The target is a bacterial acylphosphatase.

Target sequence: MDLKVRKHIYFYGRVQGVGFRYYAVQKAGQLGLAGWVRNRYDGSVEMEVEGAETDIDQMILFLQNRTYIWIEDMRVKSMSLEGEYGFYEREDE

Starting antibody Fv, with each chain numbered sequentially: VH: QVQLVQSGAEVKKPGASVKVSCKAFGYNFTLQSMHWVRQAPGQGLEWVGWIFALSGVPNYAQKFQGRVTMTRDTSISTAYMELSRLRSDDTAVYYCARLMRPRGGFRGIDYWGQGTMVTVSS VL: DIQMTQSPSSVSASVGDRVTIACRASQSIDNYFNWYQQRPGKAPQLLIYAASSLYSGVPSRFSGSGSGTDFTLTINSLQPEDFATYYCQQNYEKIPTFGGGTKLEIK

In silico complex, binder last:
């Protein structure tokens, strides 16, 4: 039984200009995750993601294993479920 | 309150391996990278590599590729660096280190472990 | 790898002096550049990040300047605790590199 969670995540490292958002959208779609991803002015990538925690972890591992992406650290905050569908790129900050 | 506590000094013979531990306190170890830097006696600083604790994915400097293994155990907030086929020129103090939170996308090392002296001698 | 070249390798100076230390990167690294201080027997400490930003708790007598390939650290009105070795460092690449260090000695 997989409980759904929703997380607000900031990714730090080499995460912009390296296909991060593209791969996040593709993998989130495969895993049935909902939410959005965008670039921030400070060079980080911001995401909200909703689904089974194990699926969120699989997406993060997938992103870390891309040749040109490296994640050095993250900030993660739990938040209330929104019940939305689909995962998309949002306008940059 | 951030603290990095390393395992004790080691004396090794050439050809052996050493595994240094670094236990982290006062922050979310799992969500951050851990970096390893060494300094031979009387010499400068040299980056060995780093590992992102959540994924366990390491990144090694080319000089150490094939001889170094970086791992971690997130349940005890501990990172490990293992260096194999030791040579006398591997004699150094080995530091674990954490990066500051980024400011405008910029960062440096803000916390260092106390260092672990590894001596390789015949 | 990006090579970081520090000069001079050592400086002899007196308390109260103004000292400038240089570091050159082998290619442009924008402002992905840090300065560290290492006192004998201690781990290094961060002084300057982003080429010119003082890290928390660092005295204002320290300042950094430059961008791209040429960077400087300036210490105004040298204090006894400032006699140490100073390292520059790039973090533009996945694996950072340090300069060779500049030892600041009391005259």
């Amino acid at each position: 039984m997989d409980l759904k969670v929703r997380k607000h995540i900031y990714f730090y490292g080499r995460v912009q200009g390296v296909g991060f958002r593209y791969y996040a959208v593709q993998k989130a779609g495969q895993l049935g995750l909902a939410g959005w991803v965008r670039n921030r002015y400070d060079g980080s990538v911001e995401m909200e993601v909703e689904g089974a925690e194990t699926d969120i972890d699989q997406m993060i591992l997938f992103l870390q294993n891309r040749t040109y992406i490296w994640i050095e650290d993250m900030r993660v905050k739990s938040m209330s479920l929104e019940g939305e569908y689909g995962f998309y790129e949002r306008e940059d900050e | 309150q951030v603290q990095l506590v390393q395992s004790g000094a080691e004396v090794k013979k050439p050809g052996a391996s050493v595994k240094v531990s670094c236990k982290a306190f006062g922050y979310n170890f799992t969500l951050q990278s851990m970096h390893w830097v060494r300094q031979a006696p009387g010499q400068g600083l040299e980056w060995v590599g780093w590992i992102f604790a959540l994924s366990g994915v390491p990144n090694y400097a080319q000089k150490f590729q094939g001889r170094v293994t970086m791992t971690r155990d997130t349940s005890i907030s501990t990172a490990y660096m293992e260096l194999s086929r030791l040579r006398s020129d591997d004699t150094a103090v080995y530091y674990c280190a954490r990066l500051m939170r980024p400011r405008g996308g910029f960062r440096g090392i803000d916390y260092w472990g106390q260092g672990t002296m590894v001596t390789v001698s015949s | 790898d990006i090579q970081m070249t520090q000069s001079p390798s050592s400086v002899s100076a007196s308390v109260g002096d103004r000292v400038t230390i240089a570091c050159r990167a082998s290619q442009s690294i924008d402002n992905y550049f840090n300065w560290y201080q290492q006192r004998p027997g201690k781990a290094p400490q961060l002084l300057i990040y982003a080429a010119s930003s003082l890290y928390s708790g660092v005295p204002s007598r320290f300042s950094g300047s430059g961008s791209g390939t040429d960077f400087t650290l300036t210490i105004n009105s040298l204090q006894p605790e400032d006699f140490a070795t100073y390292y520059c460092q790039q973090n533009y690449e996945k694996i950072p590199t340090f300069g060779g260090g500049t030892k600041l000695e009391i005259k």

All structures and binding outcomes here are computed predictions, not lab measurements.

Q: Does predicted binding rise after the heavy-chain mutation R107L?

A: No, it falls sharply. In the starting design, this CDR-H3 arginine forms salt bridges with the target's E72 and D73. Leucine has no charge to offer those acidic side chains, which may explain the drop, though the variant's modelled position is too uncertain to read new contacts from. The starting design remains the incumbent, our best so far.

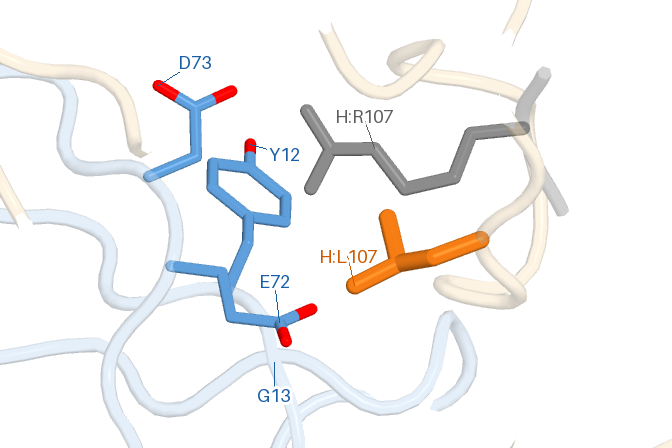
Heavy-chain R107L, with the old side chain in gray, the new one in orange, and target residues Y12, G13, E72 and D73 in blue. These views use one predicted model apiece and draw its polar contacts as dashes; the discussion ignores those that don't recur across predictions.

Q: Does light-chain N91D compromise binding relative to the incumbent?

A: No, it's a predicted improvement. The asparagine, in CDR-L3, has no consistent contact with the target, whereas the aspartate hydrogen-bonds through its backbone to target R14. CDR-H3 also changes partners: heavy-chain R101 takes over the salt bridge to target D73 from heavy-chain R107 and settles against target Y12, while heavy-chain G104 gains a backbone hydrogen bond with target D42. The benefit may therefore be partly indirect. N91D is carried forward.

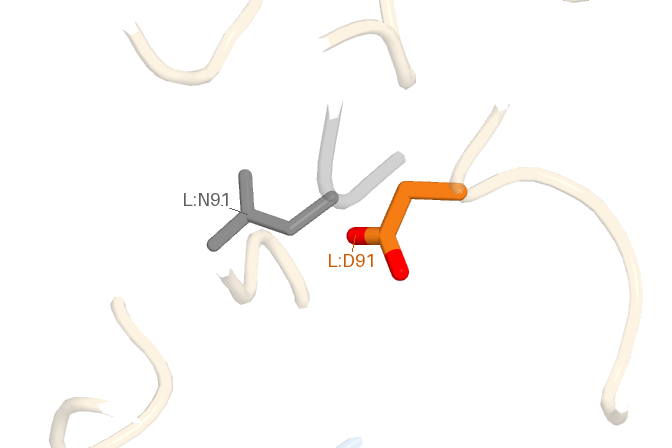
Light-chain N91D, with no target residue near enough to be drawn.

Q: Heavy-chain Q32K together with S55L: keep or toss, binding-wise?

A: Keep; predicted binding improves. In CDR-H1, the glutamine rests against target D73, and lysine preserves that contact while adding a salt bridge. In CDR-H2, going from serine to leucine trades contact with target Q64 for the hydrophobic I60 and L61 on the same helix. Both changes make chemical sense, but they arrive together, so neither can claim the credit alone. Both join the incumbent.

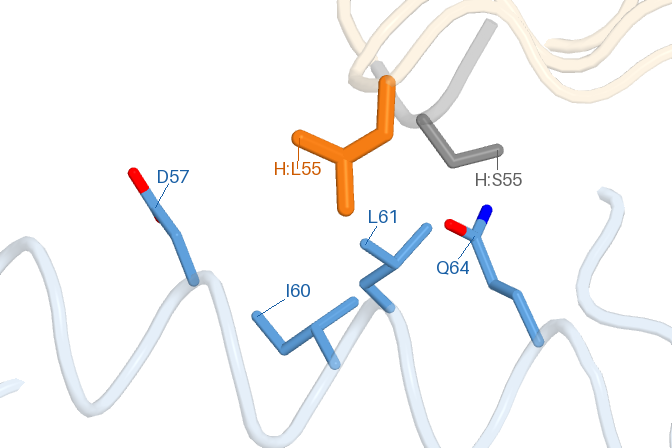
Heavy-chain S55L beside target residues D57, I60, L61 and Q64.

Q: True or false: heavy-chain L99M makes the antibody a weaker binder?

A: False; its computed binding barely shifts. This CDR-H3 leucine only grazes target E72, and methionine does the same. Exchanging similarly sized nonpolar side chains at such a light contact seems to matter little, and the incumbent keeps its leucine.

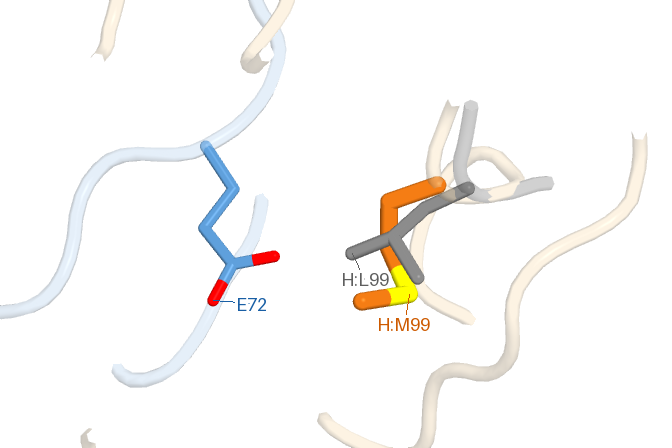
Heavy-chain L99M next to target residue E72.

Q: Does binding rise after heavy-chain L31G?

A: No, it is predicted to fall a long way. This CDR-H1 leucine makes a backbone-to-backbone hydrogen bond with target M74 and nestles against both M74 and V76. Glycine retains the hydrogen bond but has no side chain to cover that hydrophobic patch. Lost packing is the likely cause, perhaps compounded by a more flexible loop. The leucine stays.

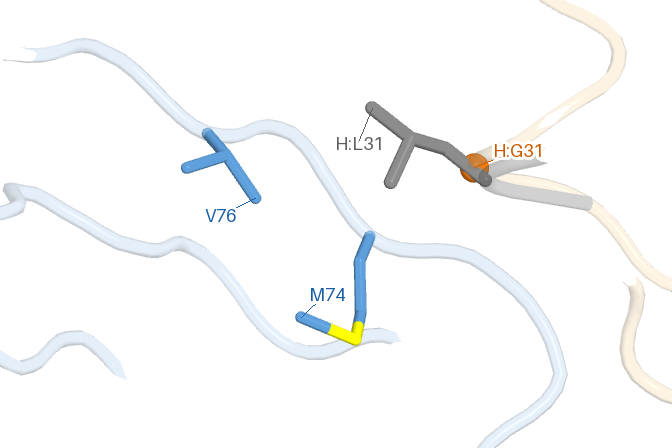
Heavy-chain L31G with target residues M74 and V76.

Q: Do heavy-chain L54V and R107Y, made together, compromise binding relative to the incumbent?

A: Yes, they compromise predicted binding severely. In CDR-H2, the leucine sits against target M74, which the shorter valine scarcely reaches. In CDR-H3, tyrosine still touches target E72 but cannot reproduce arginine's salt bridge to it. A new hydrogen bond from heavy-chain S33 to target E72 and a salt bridge from light-chain D91 to target R14 do not make up the difference. The lost charge is a plausible culprit, given R107L, but the valine may share the blame. Neither mutation is kept.

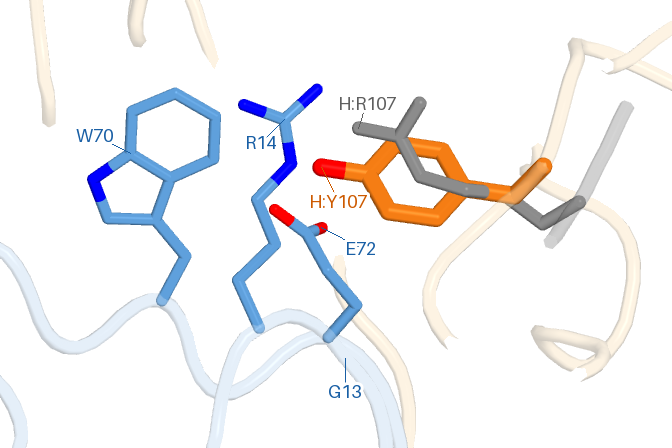
Heavy-chain R107Y among target residues G13, R14, W70 and E72.

Q: Heavy-chain L54Y: keep or toss?

A: Keep; modelled binding improves. Where leucine contacts only target M74, tyrosine also lies against D57 and I60 and forms a hydrogen bond with D57. Neighbouring heavy-chain L55 picks up contact with that aspartate too. Tyrosine seems well matched to this mixed surface, with a ring for the nonpolar side chains and a hydroxyl for the acidic one. This variant becomes the incumbent.

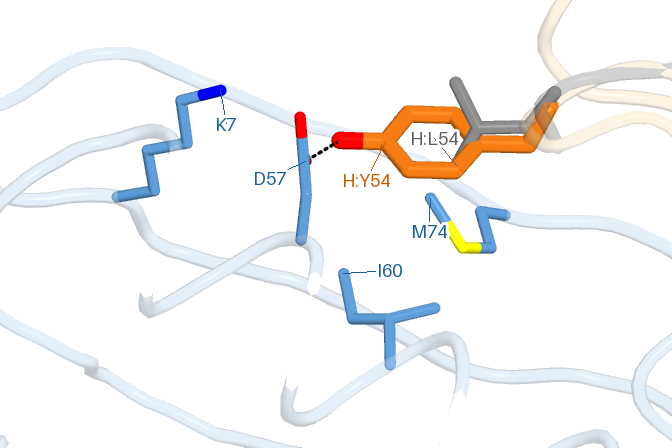
Heavy-chain L54Y with target residues K7, D57, I60 and M74.

Q: True or false: heavy-chain L55T weakens binding to the target?

A: False, the antibody is predicted to bind more strongly. Leucine at this CDR-H2 position touches target D57, I60 and L61, while threonine sits against L61 and Q64. Nearby, heavy-chain F52 gains contact with target D73, and heavy-chain R101 hydrogen-bonds to the backbone of target M74.

Some packing is lost as well: heavy-chain R101 and R107 ease off target D73 and E72, respectively, and light-chain Y32 leaves target R14. A compact, partly polar residue may simply fit better beside the newly installed tyrosine. L55T is carried forward.

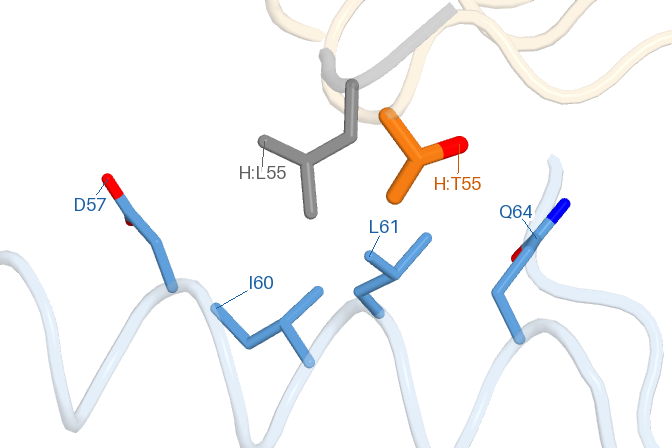
Heavy-chain L55T alongside target residues D57, I60, L61 and Q64.

Q: Does binding go up with heavy-chain S33F?

A: No, predicted binding drops steeply. This CDR-H1 serine fits closely against target E72, hydrogen-bonding to its backbone through both its own backbone and its hydroxyl. Phenylalanine touches target I71 and E72 but loses those bonds. Heavy-chain W50 and F52 also lose their packing against target E72, and F52 its contact with target D73. Despite some new contacts elsewhere, the bulky ring appears to disrupt a snug fit, so the serine stays.

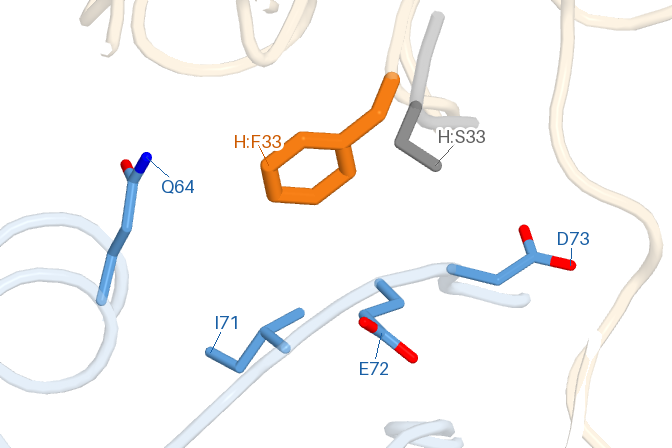
Heavy-chain S33F with target residues Q64, I71, E72 and D73.

Q: Does heavy-chain T55A compromise binding compared with the incumbent?

A: Yes, binding is expected to suffer. Alanine keeps threonine's contact with target Q64 but no longer reaches L61, and heavy-chain F52 loses contact with target D73. Since threonine also outperforms leucine, this spot seems to prefer an intermediate size, enough to span those helix residues without extra bulk. The incumbent retains threonine.

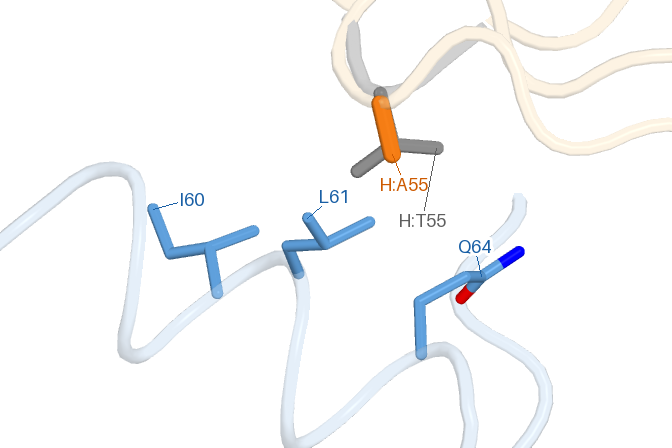
Heavy-chain T55A near target residues I60, L61 and Q64.

Q: Heavy-chain G105Q: keep or toss, as far as binding goes?

A: Either. Predicted binding is essentially unaffected. The CDR-H3 glycine just brushes target D42, and glutamine extends that faint contact to G13, R14, Q16 and G43 without engaging any firmly. Heavy-chain R101 loses its interactions with target Y12, D73 and M74, while heavy-chain P102 and R107 gain packing against target D73 and E72, respectively. These changes may roughly cancel, and the incumbent stands.

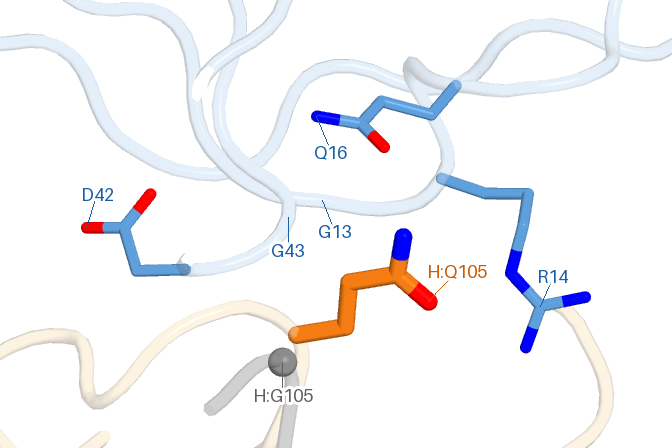
Heavy-chain G105Q amid target residues G13, R14, Q16, D42 and G43.

Q: True or false: heavy-chain F52V makes for a weaker binder?

A: True, modelled binding weakens. This CDR-H2 phenylalanine spans target Q64 on the helix and I71, E72, D73 and M74 on the strand. Valine holds on to Q64 alone. Heavy-chain S33 and R101 also lose hydrogen bonds to the target's backbone, although heavy-chain S33 and H35 find new ones to the side chain of target E72. Valine is probably too small to fill the ring's space, and it is not kept.

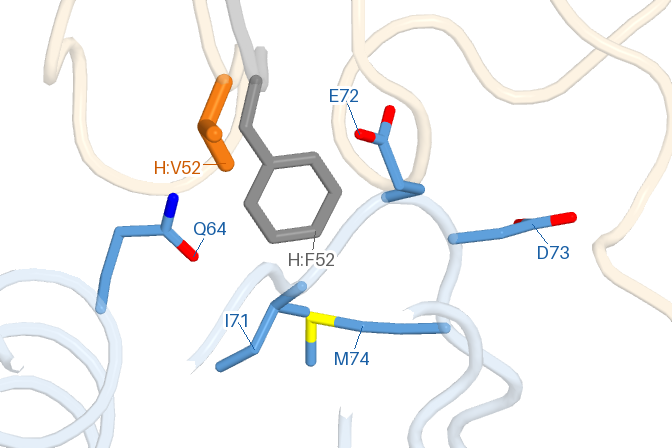
Heavy-chain F52V with target residues Q64, I71, E72, D73 and M74.

Q: Does binding rise after heavy-chain F52K?

A: No, the prediction is a large fall. Lysine makes a hydrogen bond to the backbone of target Q64 but gives up all of the ring's packing. Heavy-chain S33 and W50 loosen their hold on target E72 as well. Although the target's acidic E72 and D73 are close by, the lysine forms no salt bridge, suggesting that this site calls for a broad nonpolar surface more than a charge. The incumbent is unchanged.

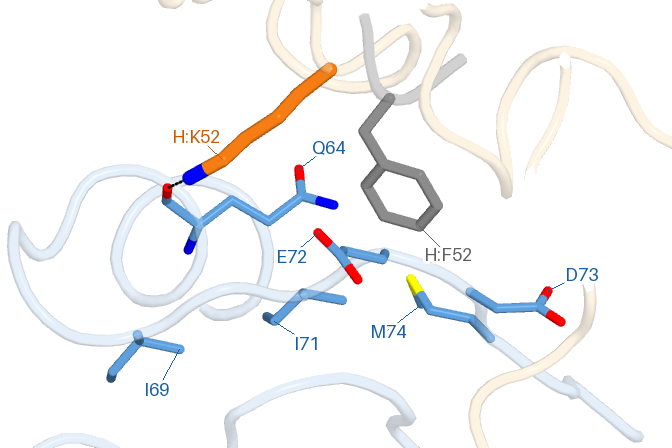
Heavy-chain F52K among target residues Q64, I69, I71, E72, D73 and M74.

Q: Does pairing heavy-chain F52L with Y54V compromise binding relative to the incumbent?

A: Yes, computed binding is worse. Leucine preserves the phenylalanine's contacts with target Q64, I71 and E72 but misses D73 and M74. Valine gives up the tyrosine's hydrogen bond to target D57 and its packing on the helix, and only skims target M74. Shrinking either CDR-H2 aromatic could hurt, and this variant cannot separate their effects. Both rings stay.

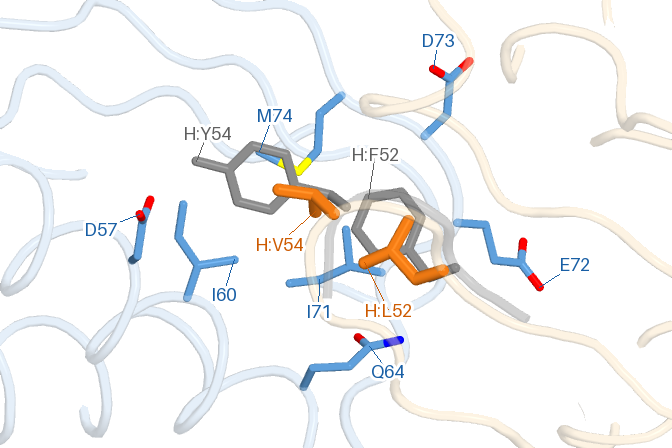
Heavy-chain F52L and Y54V with target residues D57, I60, Q64, I71, E72, D73 and M74.

Q: Light-chain Y92H: keep or toss, binding-wise?

A: Either; predicted binding is about the same. This CDR-L3 residue hydrogen-bonds to target R14 through its backbone, which histidine does just as tyrosine does, and that probably explains the tolerance. Added packing of heavy-chain R101 against target D73 and light-chain Y32 against target R14 brings no clear gain. The incumbent keeps tyrosine.

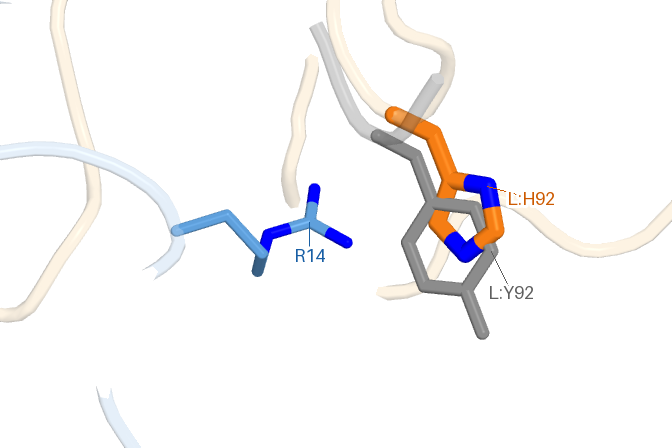
Light-chain Y92H beside target residue R14.

Q: True or false: light-chain D91M weakens the antibody's binding?

A: False; modelled binding hardly moves. In the incumbent, this CDR-L3 aspartate has only a glancing contact with target R14, and methionine makes no lasting contact at all. Packing shifts around the heavy chain, with both gains and losses. The negative charge thus seems dispensable in this setting, and the position's own contacts do not fully explain the earlier gain from N91D. The aspartate stays.

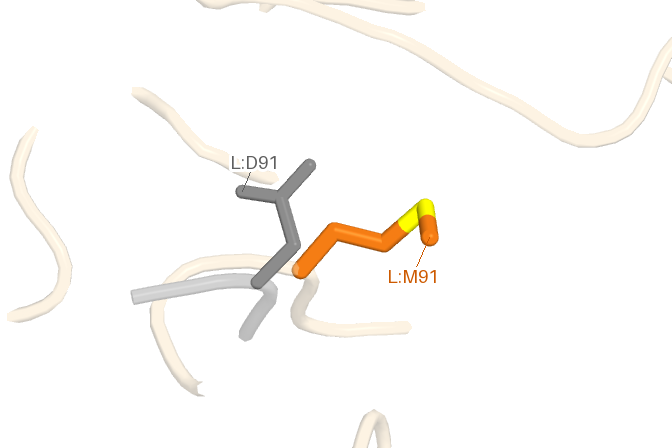
Light-chain D91M, with no target residue close enough to show.

The best design overall is the incumbent established by L55T. Relative to the start, it carries heavy-chain Q32K, L54Y and S55T plus light-chain N91D. Its interface is modelled with confidence, and it is predicted to bind far better than the starting antibody.

Final sequence: VH: QVQLVQSGAEVKKPGASVKVSCKAFGYNFTLKSMHWVRQAPGQGLEWVGWIFAYTGVPNYAQKFQGRVTMTRDTSISTAYMELSRLRSDDTAVYYCARLMRPRGGFRGIDYWGQGTMVTVSS VL: DIQMTQSPSSVSASVGDRVTIACRASQSIDNYFNWYQQRPGKAPQLLIYAASSLYSGVPSRFSGSGSGTDFTLTINSLQPEDFATYYCQQDYEKIPTFGGGTKLEIK

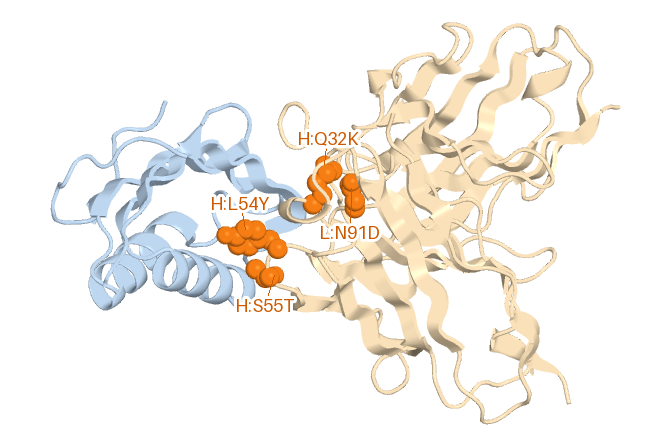
The whole final complex, with the target in pale blue, the antibody in pale orange, and side chains that differ from the start as orange spheres.

So what does this target want from a binder? The predictions favor a close fit along its strand from I71 to V76, supplied mainly by the heavy chain. Heavy-chain L31 provides a hydrophobic side chain for target M74 and V76, heavy-chain S33 a small hydrogen-bonding one for the backbone of target E72, and heavy-chain F52 an aromatic ring that bridges strand and helix. The target's acidic residues are best met with positive charge: heavy-chain R107 for target E72, and heavy-chain K32 and R101 for target D73.

Along the helix, the predictions favor tyrosine at heavy-chain position 54, reaching target D57 and I60, and a modestly sized threonine at 55, against target L61 and Q64. Heavy-chain positions 99 and 105 and light-chain positions 91 and 92 look more forgiving, at least for the mutations tried. The changes to avoid are all on the heavy chain: stripping the side chain from 31, crowding 33, replacing the ring at 52 with something small or charged, trimming 55 to alanine, and removing the positive charge at 107.